User: The target is a PilZ domain-containing protein: MSDSRASSRLPVAWRAAIQVAPGRIVPAKVINFSASGIQMQCAVMLREKQAYQMMMEVPSQRDASVRTRVVFTATCVYTILSGSEYRSGMKSSDYPPEHRELLQSWGG
The starting antibody Fv, with heavy (HC) and light (LC) chains each numbered sequentially, is: VH: QVQLQQSGAEVMKPGASVKISCKGTGYRSTSYITEWVKQRPGHGLERIGEIFPVNNLANYNEKFRGKATFTADKSSKTAYMQLSSLTSEDSAVYYCARGTYIDYYKIYWGQGTSVTVSS VL: DVLMTQTPLSLPVSLGDQASISCRSSQSSLNSINDFDLEWYLQKPGQSPKLLIYKDSNRASGVPDRFSGSGSGTDFTLKISRVEAEDLGVYYCFQDLIFLSTFGGGTKLEIK

Backbone model:
């Protein structure tokens, strides 16, 4: 993760959740964001190449107290143990069109 | 003006199932989060869970897993909750609440639906 | 499971008094994965609940400025600077931890 593409991701700290199994949703945190993917933290080790349903709260650039809940699909590219939690790189494939302008404001 | 209209009161026998509806009007978006809340007589508010209609992503308070089932119809802006295997403990007023994508907090509440389970 | 403990359970007041309602979470909002928002609701007799405060301290539209929320971590407070008759009812805090949300047990604000 040391090539120039890694430097294009925007550091963030967005609340999120991920469905890790049917009926099992765990909290997560998005720690960087780009148009093609995210890096996140959670307590559960994800499986590489597995797709997951996710939700993240994306703040407005104009008013950080206003957050939009964005539901999307992401596929795990890698997952590594980092401290007491897992850090997972995810490729996003299905951002809703109604949130495109918001996500683009964050470099998406 | 946004309104949430819930279905009418229900009187049910033990063991039956009931389906409560929550229809939204007065807003254009079909993408909203619906929360369901239980209140037994003389008791406080108790979260049942929530549903996102986009991907039918639903989460239930563990206490209600297997008791409650959420569905949603995006085109009619209507969310549903089914309660199965009714007992007297299910006698309560049930509320739906919704926020918009931007104001996702529970800004709008339905009027409540009374369910009475009589033996 | 996260528990929300509200105190007091009943708060008798005289009109014009200051009222203070506490809400304590078994889980700190300062944990990076379990970051939550705190909300306050009022349910007047025979009515649906109404949002008062969101994100710990922000007043919802139409809520008088005599209501204020504060706190962080595990301890949160709702204050009413001068209680009016329309403020009577049951107050609930709500921990909004995405998909793990829960209500406190409620505090009944009533006349002495």
């Amino acid at each position: 993760m040391s090539d120039s593409r890694a430097s294009s991701r925007l550091p963030v700290a967005w609340r999120a959740a991920i469905q890790v199994a049917p009926g099992r949703i765990v909290p997560a945190k998005v720690i960087n964001f780009s148009a093609s993917g995210i890096q996140m933290q959670c307590a559960v080790m994800l499986r590489e190449k597995q797709a997951y349903q996710m939700m993240m709260e994306v703040p407005s650039q104009r008013d950080a107290s206003v957050r939009t809940r964005v539901v999307f699909t992401a596929t795990c590219v890698y997952t590594i143990l980092s401290g007491s939690e897992y850090r997972s790189g995810m490729k996003s494939s299905d951002y809703p069109p109604e949130h495109r302008e918001l996500l683009q404001s964050w470099g998406g | 003006q946004v309104q949430l209209q819930q279905s009418g009161a229900e009187v049910m026998k033990p063991g039956a199932s009931v389906k409560i509806s929550c229809k939204g009007t007065g807003y254009r978006s079909t993408s909203y989060i619906t929360e369901w809340v239980k209140q037994r007589p003389g008791h406080g508010l108790e979260r049942i869970g929530e549903i996102f209609p986009v991907n039918n992503l639903a989460n239930y308070n563990e206490k209600f897993r297997g008791k409650a089932t959420f569905t949603a119809d995006k085109s009619s802006k209507t969310a549903y909750m089914q309660l199965s295997s009714l007992t007297s403990e299910d006698s309560a007023v049930y509320y739906c609440a919704r926020g918009t994508y931007i104001d996702y907090y529970k800004i709008y509440w339905g009027q409540g639906t009374s369910v009475t389970v009589s033996s | 499971d996260v528990l929300m403990t509200q105190t007091p359970l009943s708060l008798p007041v005289s009109l014009g008094d200051q009222a203070s309602i506490s809400c304590r979470s078994s889980q700190s909002s300062l944990n990076s994965i379990n970051d939550f928002d705190l909300e306050w609701y009022l349910q007047k007799p025979g009515q649906s609940p109404k949002l008062l405060i969101y994100k710990d301290s922000n007043r919802a539209s139409g809520v008088p400025d005599r209501f204020s929320g504060s706190g962080s971590g595990t301890d949160f407070t709702l204050k009413i600077s001068r209680v009016e008759a329309e403020d009577l009812g049951v107050y609930y805090c709500f921990q909004d931890l995405i998909f793990l949300s829960t209500f406190g047990g409620g505090t009944k604000l009533e006349i002495k």

Reply: All structures and binding outcomes here are computed, not measured.

User: What happens with HC Ile33Asn and Ala58Val plus LC Ser32Trp and Lys55Gln?

Reply: They are predicted to diminish binding sharply, leaving no reliable pose. In the starting design, the current lead, LC Ser32 makes a backbone hydrogen bond to target Lys29, and LC Lys55 lies against target Ser65 and Arg67. Bulky tryptophan may crowd its site, but no swap can be singled out.

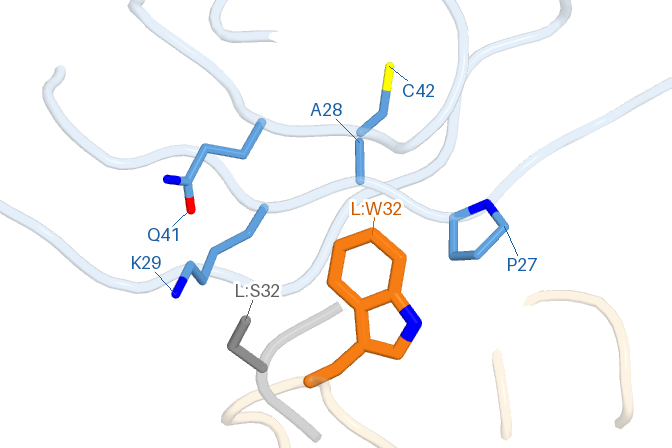
LC Ser32Trp near target Pro27, Ala28 and Lys29, with the old side chain gray, the new one orange and target residues blue. Dashes in these pictures mark polar contacts in a single prediction; a bond that most other predictions lack is treated as absent in the text.

User: And HC Ala58Ser and Ile102Val with LC Ile33Leu and Lys55Asn?

Reply: This design is predicted to be tolerated, without displacing the current lead. LC Leu33 keeps isoleucine's packing on target Ala28, Cys42 and Glu85 but loses Pro27. LC Asn55 gives up target Ser65 while replacing a like-charge approach to Arg67 with a hydrogen bond. Both HC positions stay peripheral.

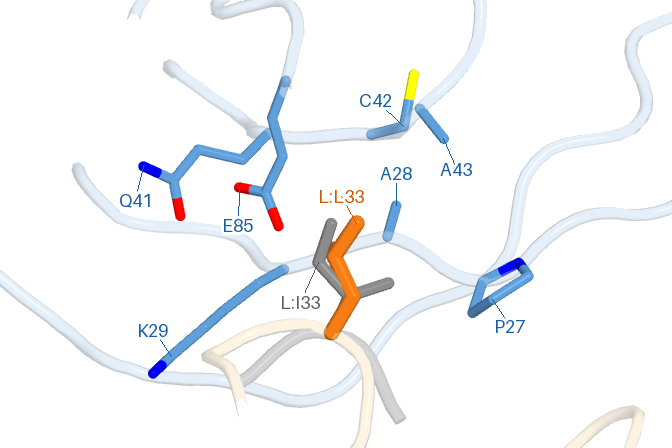
LC Ile33Leu beside target Pro27, Ala28, Cys42 and Glu85.

User: What about HC Tyr101Ser with LC Ser32Val, Asn34Ile and Asp96Asn?

Reply: Affinity is expected to hold level, so the current lead stays. LC Val32 adds packing on target Lys29. In CDR-L3, Asn96 loses aspartate's salt bridges to target Arg15 and Arg69 but keeps its backbone bond to Arg15. It also removes a negative charge near target Glu57, which may compensate.

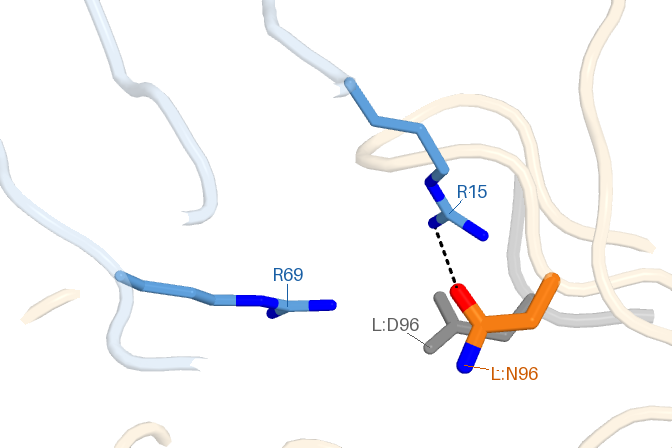
LC Asp96Asn with target Arg15 and Arg69.

User: How about HC Asn59His with LC Ile33Phe, Phe99Asp and Leu100Val?

Reply: The calculation strongly disfavors them and finds no dependable pose. HC Asn59 and LC Phe99 both rest on target Ile25 in the current lead. Putting aspartate against that hydrophobic strand residue is a plausible cost.

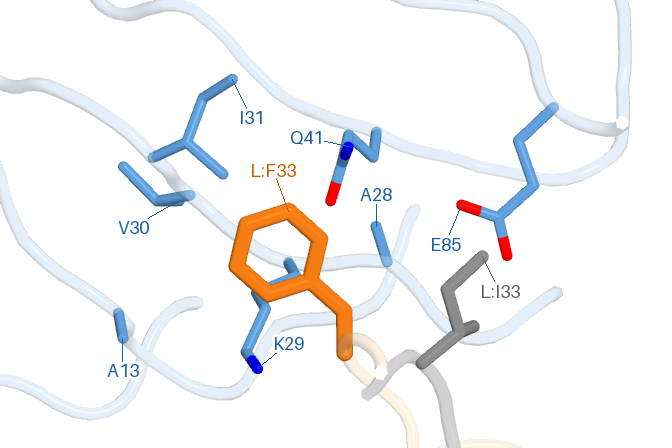
LC Ile33Phe laid onto the earlier pose, near target Ala28, Lys29 and Glu85.

User: What do HC Ser31Arg and Phe52Leu with LC Phe99Val do?

Reply: They are predicted to be tolerated, and the current lead is unchanged. HC Arg31 forms a salt bridge to target Glu98, which serine does not reach. LC Val99 extends packing from target Ile25 to Val26 and Pro27. Perhaps offsetting this, HC Leu52 largely loses phenylalanine's hold on target Met55 and Val71.

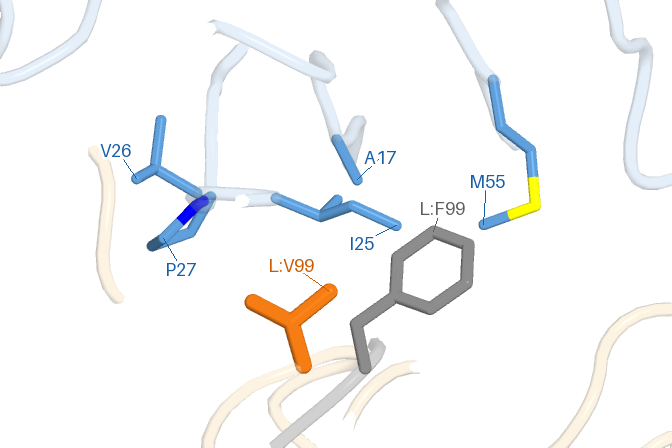
LC Phe99Val beside target Ile25, Val26 and Pro27.

User: And HC Ile102Tyr with LC Asp37Arg and Leu100Lys?

Reply: Expect reduced affinity, with the pose uncertain. LC Asp37 in CDR-L1 pairs with target Arg15 and Arg67 in the current lead, so reversing its charge probably brings repulsion. The other two positions have little target contact to lose.

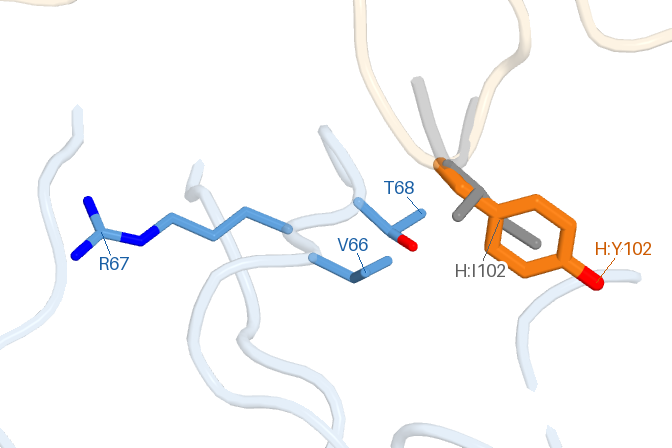
HC Ile102Tyr near target Val66, Arg67 and Thr68.

User: What about HC Ser31Ala, Tyr101His and Tyr104Phe with LC Asp96Tyr?

Reply: This design is predicted to be damaging, and its placement is unclear. HC Phe104 lacks tyrosine's hydroxyl, the likely source of a hydrogen bond to target Arg67. Since neutral asparagine is tolerated at LC 96, tyrosine's bulk near target Arg15 and Arg69 is more suspect than the lost charge.

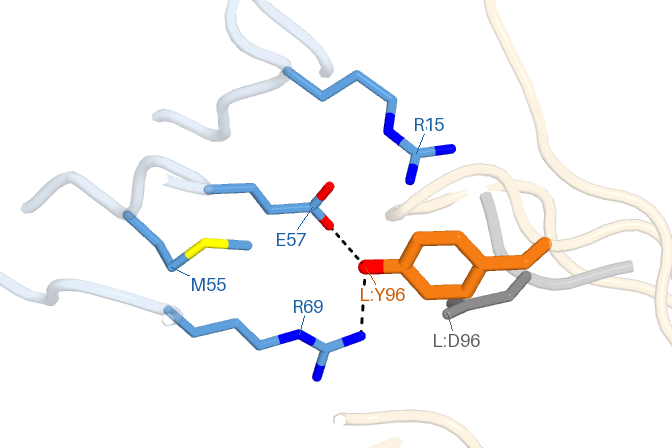
LC Asp96Tyr among target Arg15, Met55, Glu57 and Arg69.

User: How do HC Tyr101Trp and Tyr104Leu with LC Asn34Phe and Phe36His fare?

Reply: They are expected to reduce affinity greatly, with no trustworthy pose. In CDR-H3, Tyr104 lies against target Glu57, Arg67 and Arg69, and leucine may be a poor substitute for its flat ring. The other positions only graze the target.

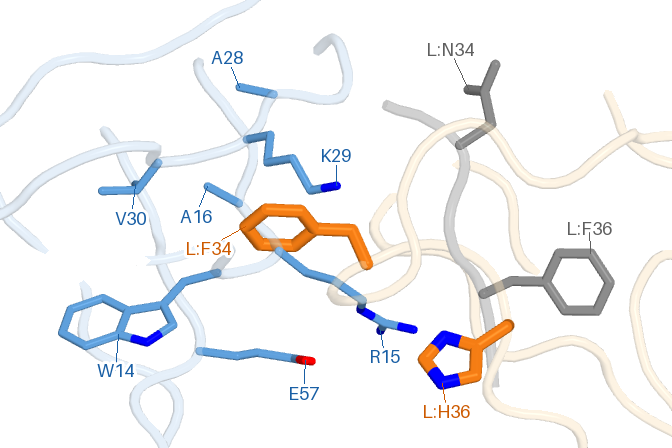
LC Asn34Phe and Phe36His laid onto the earlier pose, near target Trp14, Arg15 and Lys29.

User: And HC Ser31Lys, Phe52Asp and Tyr104Leu with LC Ile33Arg?

Reply: Predicted binding diminishes steeply, and no convincing complex emerges. HC 104 again loses its ring, while HC Asp52 puts a charge where phenylalanine covers hydrophobic target Met55 and Val71. LC Arg33 also replaces a nonpolar packing residue. Any of these could contribute.

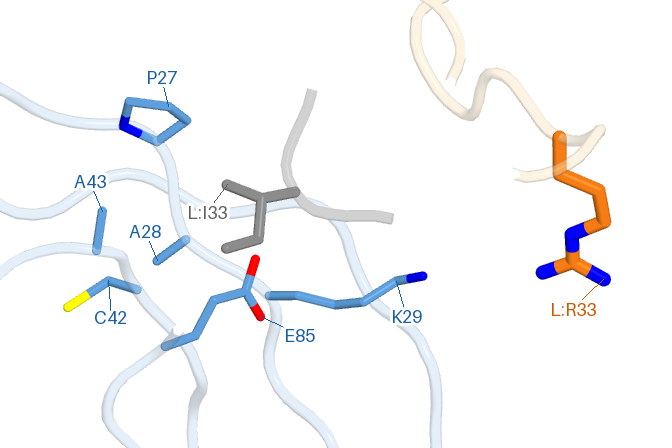
LC Ile33Arg laid onto the earlier pose, near target Pro27, Lys29 and Glu85.

User: What about HC Ser31Thr, Leu57Phe and Tyr104Phe with LC Asn31Asp?

Reply: The calculation favors this design, which becomes the current lead with all four swaps. In CDR-H2, Phe57 keeps leucine's contacts with target Gln19 and Ile25 and adds Gln53 and Met55. Broader coverage of these strands may explain the gain. HC Phe104 loses the hydrogen bond to target Arg67 but retains its packing, suggesting the ring matters more than the hydroxyl. HC Thr31 brushes target Glu98, and LC Asp31 makes no lasting contact.

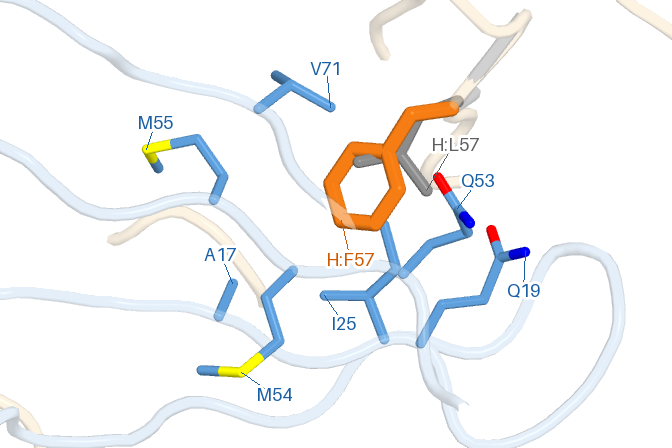
HC Leu57Phe with target Gln19, Ile25, Gln53 and Met55.

User: And HC Phe57Glu, Ile102Leu and Phe104Gln with LC Ile98Glu?

Reply: These are predicted to be highly damaging, leaving the pose unresolved. Both HC rings give way to polar side chains. HC Phe57 and LC Ile98 each contact target Met55 in the current lead, so two glutamates there probably suit the surface poorly.

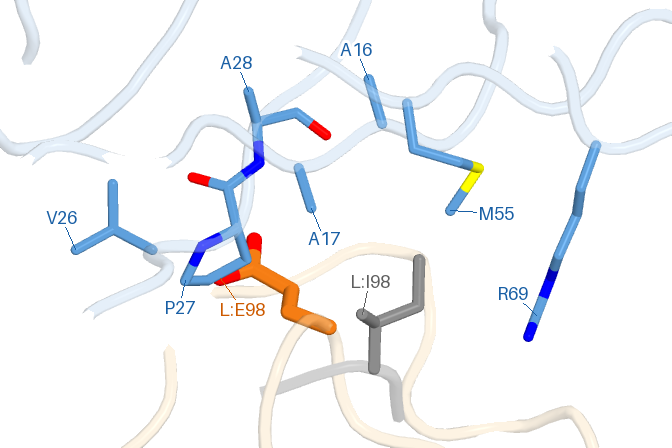
LC Ile98Glu laid onto the earlier pose, near target Ala17, Met55 and Arg69.

User: How about HC Asn55Arg and Ala58Thr with LC Phe99Pro?

Reply: They are predicted to boost binding substantially, and all three enter the current lead. In CDR-H2, Asn55 contacts only target Gln53. The longer, positive arginine packs on target Gln53, Val71 and Asp94, hydrogen-bonds to Thr73 and forms a salt bridge with Asp94. It is the likeliest contributor, though not tested alone. HC Thr58 stays marginal, and LC Pro99 preserves packing on target Ile25, Val26 and Pro27.

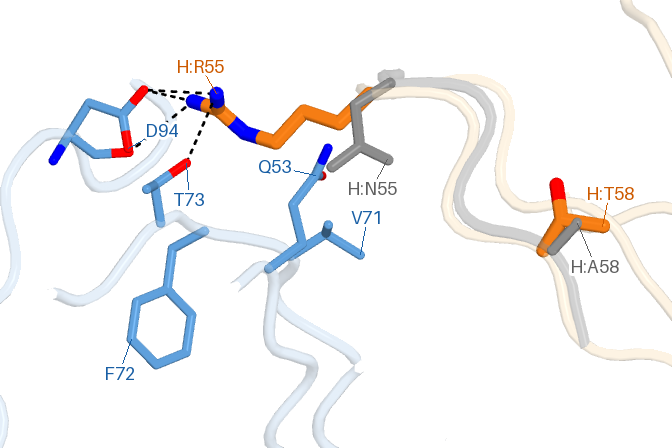
HC Asn55Arg and Ala58Thr, with target Gln53, Val71, Thr73 and Asp94.

User: What follows from HC Glu50Asn and Tyr101Ser with LC Phe36Met and Asp37Asn?

Reply: A large reduction in affinity is expected, with no credible pose. LC Asn37 cannot keep aspartate's salt bridge to target Arg67, and HC Asn50 removes another negative charge near target Arg69. Those losses seem likelier causes than HC Ser101, which is tolerated in an earlier design, although Tyr101 now packs on target Arg69.

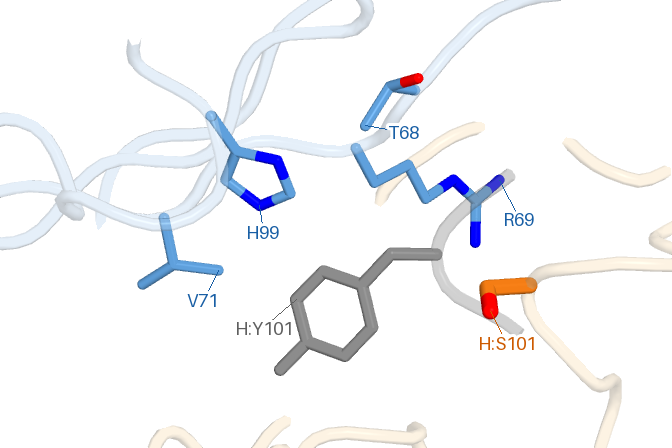
HC Tyr101Ser laid onto the earlier pose, near target Thr68, Arg69 and His99.

User: And HC Val54Tyr and Tyr101Ser with LC Asp35Asn and Asp96Asn?

Reply: This set is expected to enhance affinity and becomes the current lead. Where HC Val54 only skims the target, tyrosine packs on target Val71, Tyr95 and Pro96 and hydrogen-bonds to the backbone of Asp94 and Tyr95. HC Ser101 keeps a backbone bond to target Arg69 and adds a hydrogen bond to His99.

LC Asn35 and Asn96 give up salt bridges to target Lys29 and Arg15, hydrogen-bonding instead to Arg67 and Arg69, respectively. The swaps share the credit.

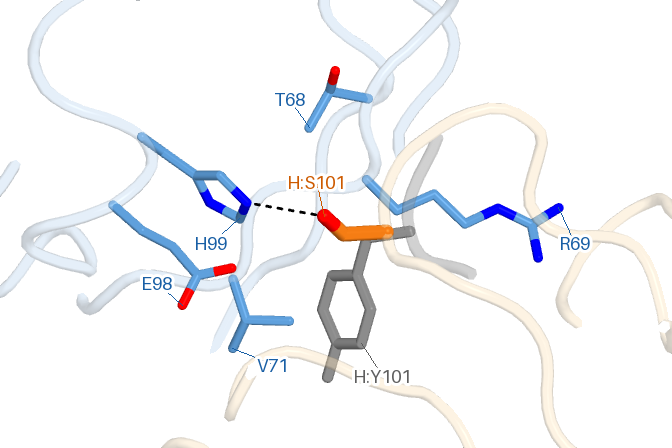
HC Tyr101Ser with target Arg69, Glu98 and His99.

User: What about HC Ile33Leu and Phe57Tyr with LC Asn35Asp?

Reply: The design is heavily disfavored by the calculation, which settles on no pose. HC Phe57 now nestles among target residues including Ala17, Gln19, Ile25, Met55 and Val71, perhaps leaving no room for a hydroxyl. The other swaps could disturb HC Ile33's packing on target Arg69 and LC Asn35's backbone bond to target Arg67.

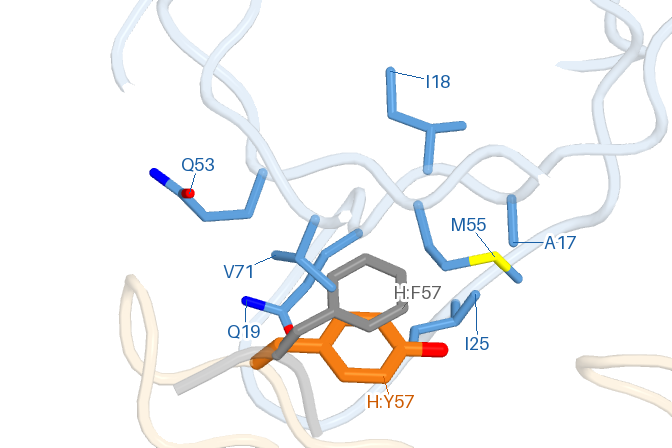
HC Phe57Tyr laid onto the earlier pose, near target Ala17, Gln19, Ile25 and Met55.

User: And HC Ile107Glu with LC Ser32Asp and Ile33Asp?

Reply: They are predicted to be tolerated, but are not carried forward. None of the new acids holds a steady target contact. LC Ile33's packing, by now on target Ala13 and Trp14, disappears, suggesting it is dispensable.

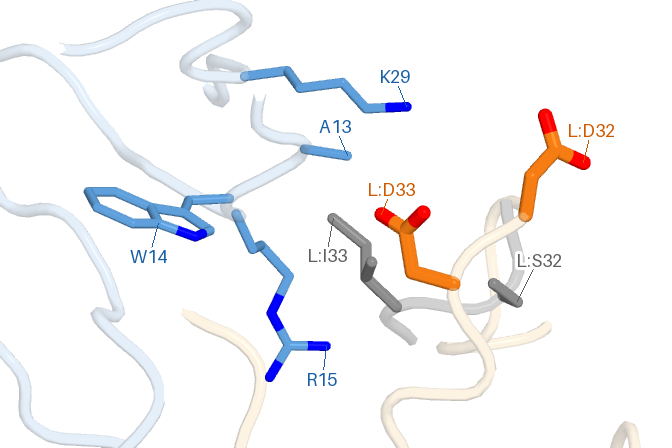
LC Ile33Asp and Ser32Asp near target Ala13, Trp14, Arg15 and Lys29.

User: How do HC Phe57Tyr with LC Ile33Asp and Asn96Glu compare?

Reply: They are predicted to diminish binding markedly. HC Tyr57 keeps target Ile25, Met55 and Val71 but loses Ala17, Gln19, Gln53 and Met54, while HC Tyr54 loses target Tyr95. LC Asp33 and Glu96 gain salt bridges to target Lys29 and Arg69, apparently too little compensation. Both designs with HC Tyr57 fare poorly, which implicates the hydroxyl without isolating it.

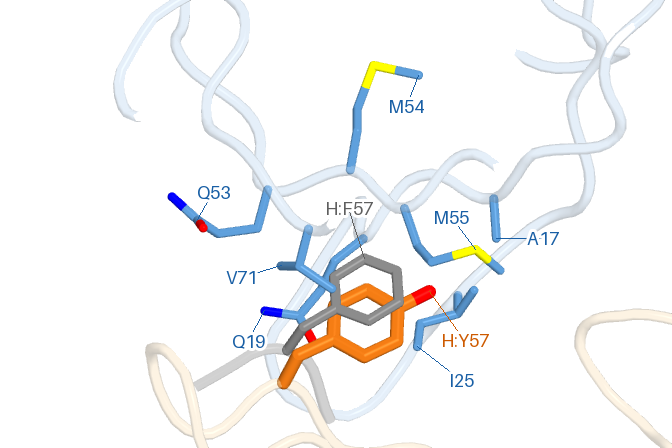
HC Phe57Tyr with target Gln19, Ile25, Met55 and Val71.

User: What about HC Ser29Lys, Tyr54Phe and Phe57Arg with LC Pro99Arg?

Reply: The calculation disfavors them by a wide margin, offering no firm pose. Arginines replace HC Phe57 and LC Pro99, both nonpolar partners of target Ile25. HC Phe54 lacks the hydroxyl that probably bonds to the target backbone, and HC Ser29's hydrogen bond to target Glu98 is also at risk.

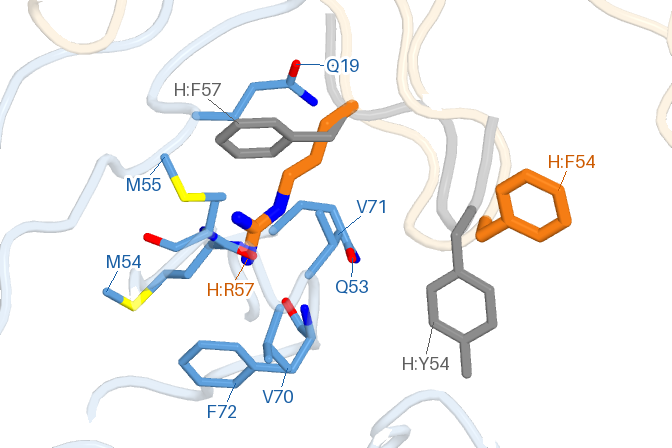
HC Phe57Arg and Tyr54Phe laid onto the earlier pose, near target Gln19, Gln53, Met55 and Val71.

User: Which design is best overall?

Reply: The one that introduces HC Tyr54, with a confidently modelled interface and predicted binding far above the start. It carries HC Ser31Thr, Val54Tyr, Asn55Arg, Leu57Phe, Ala58Thr, Tyr101Ser and Tyr104Phe, plus LC Asn31Asp, Asp35Asn, Asp96Asn and Phe99Pro.

Its sequence is: VH: QVQLQQSGAEVMKPGASVKISCKGTGYRSTTYITEWVKQRPGHGLERIGEIFPYRNFTNYNEKFRGKATFTADKSSKTAYMQLSSLTSEDSAVYYCARGTSIDFYKIYWGQGTSVTVSS VL: DVLMTQTPLSLPVSLGDQASISCRSSQSSLDSINNFDLEWYLQKPGQSPKLLIYKDSNRASGVPDRFSGSGSGTDFTLKISRVEAEDLGVYYCFQNLIPLSTFGGGTKLEIK

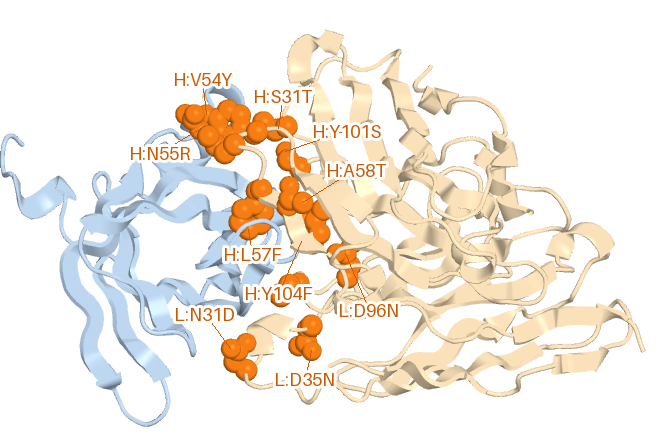
The whole final complex, with the target pale blue, the binder pale orange and side chains that differ from the start as orange spheres.

User: What does this target want from a binder?

Reply: The predictions favor nonpolar cover over target Ile25, Met55 and Val71, supplied by HC Phe52 and Phe57 and LC Ile98 and Pro99. They favor HC Arg55 and Tyr54 reaching the target loop from Asp94 to Pro96, with small polar residues such as HC Thr31 and Ser101 bonding to target Glu98 and His99. Target Arg15, Arg67 and Arg69 suit an aromatic ring at HC 104, an acid at LC 37 and a compact polar residue at LC 96.

The predictions disfavor designs that put charges on the hydrophobic patch, tyrosine at HC 57 or a nonaromatic residue at HC 104, or that remove LC Asp37. Because swaps always come in groups, each of these preferences remains an inference.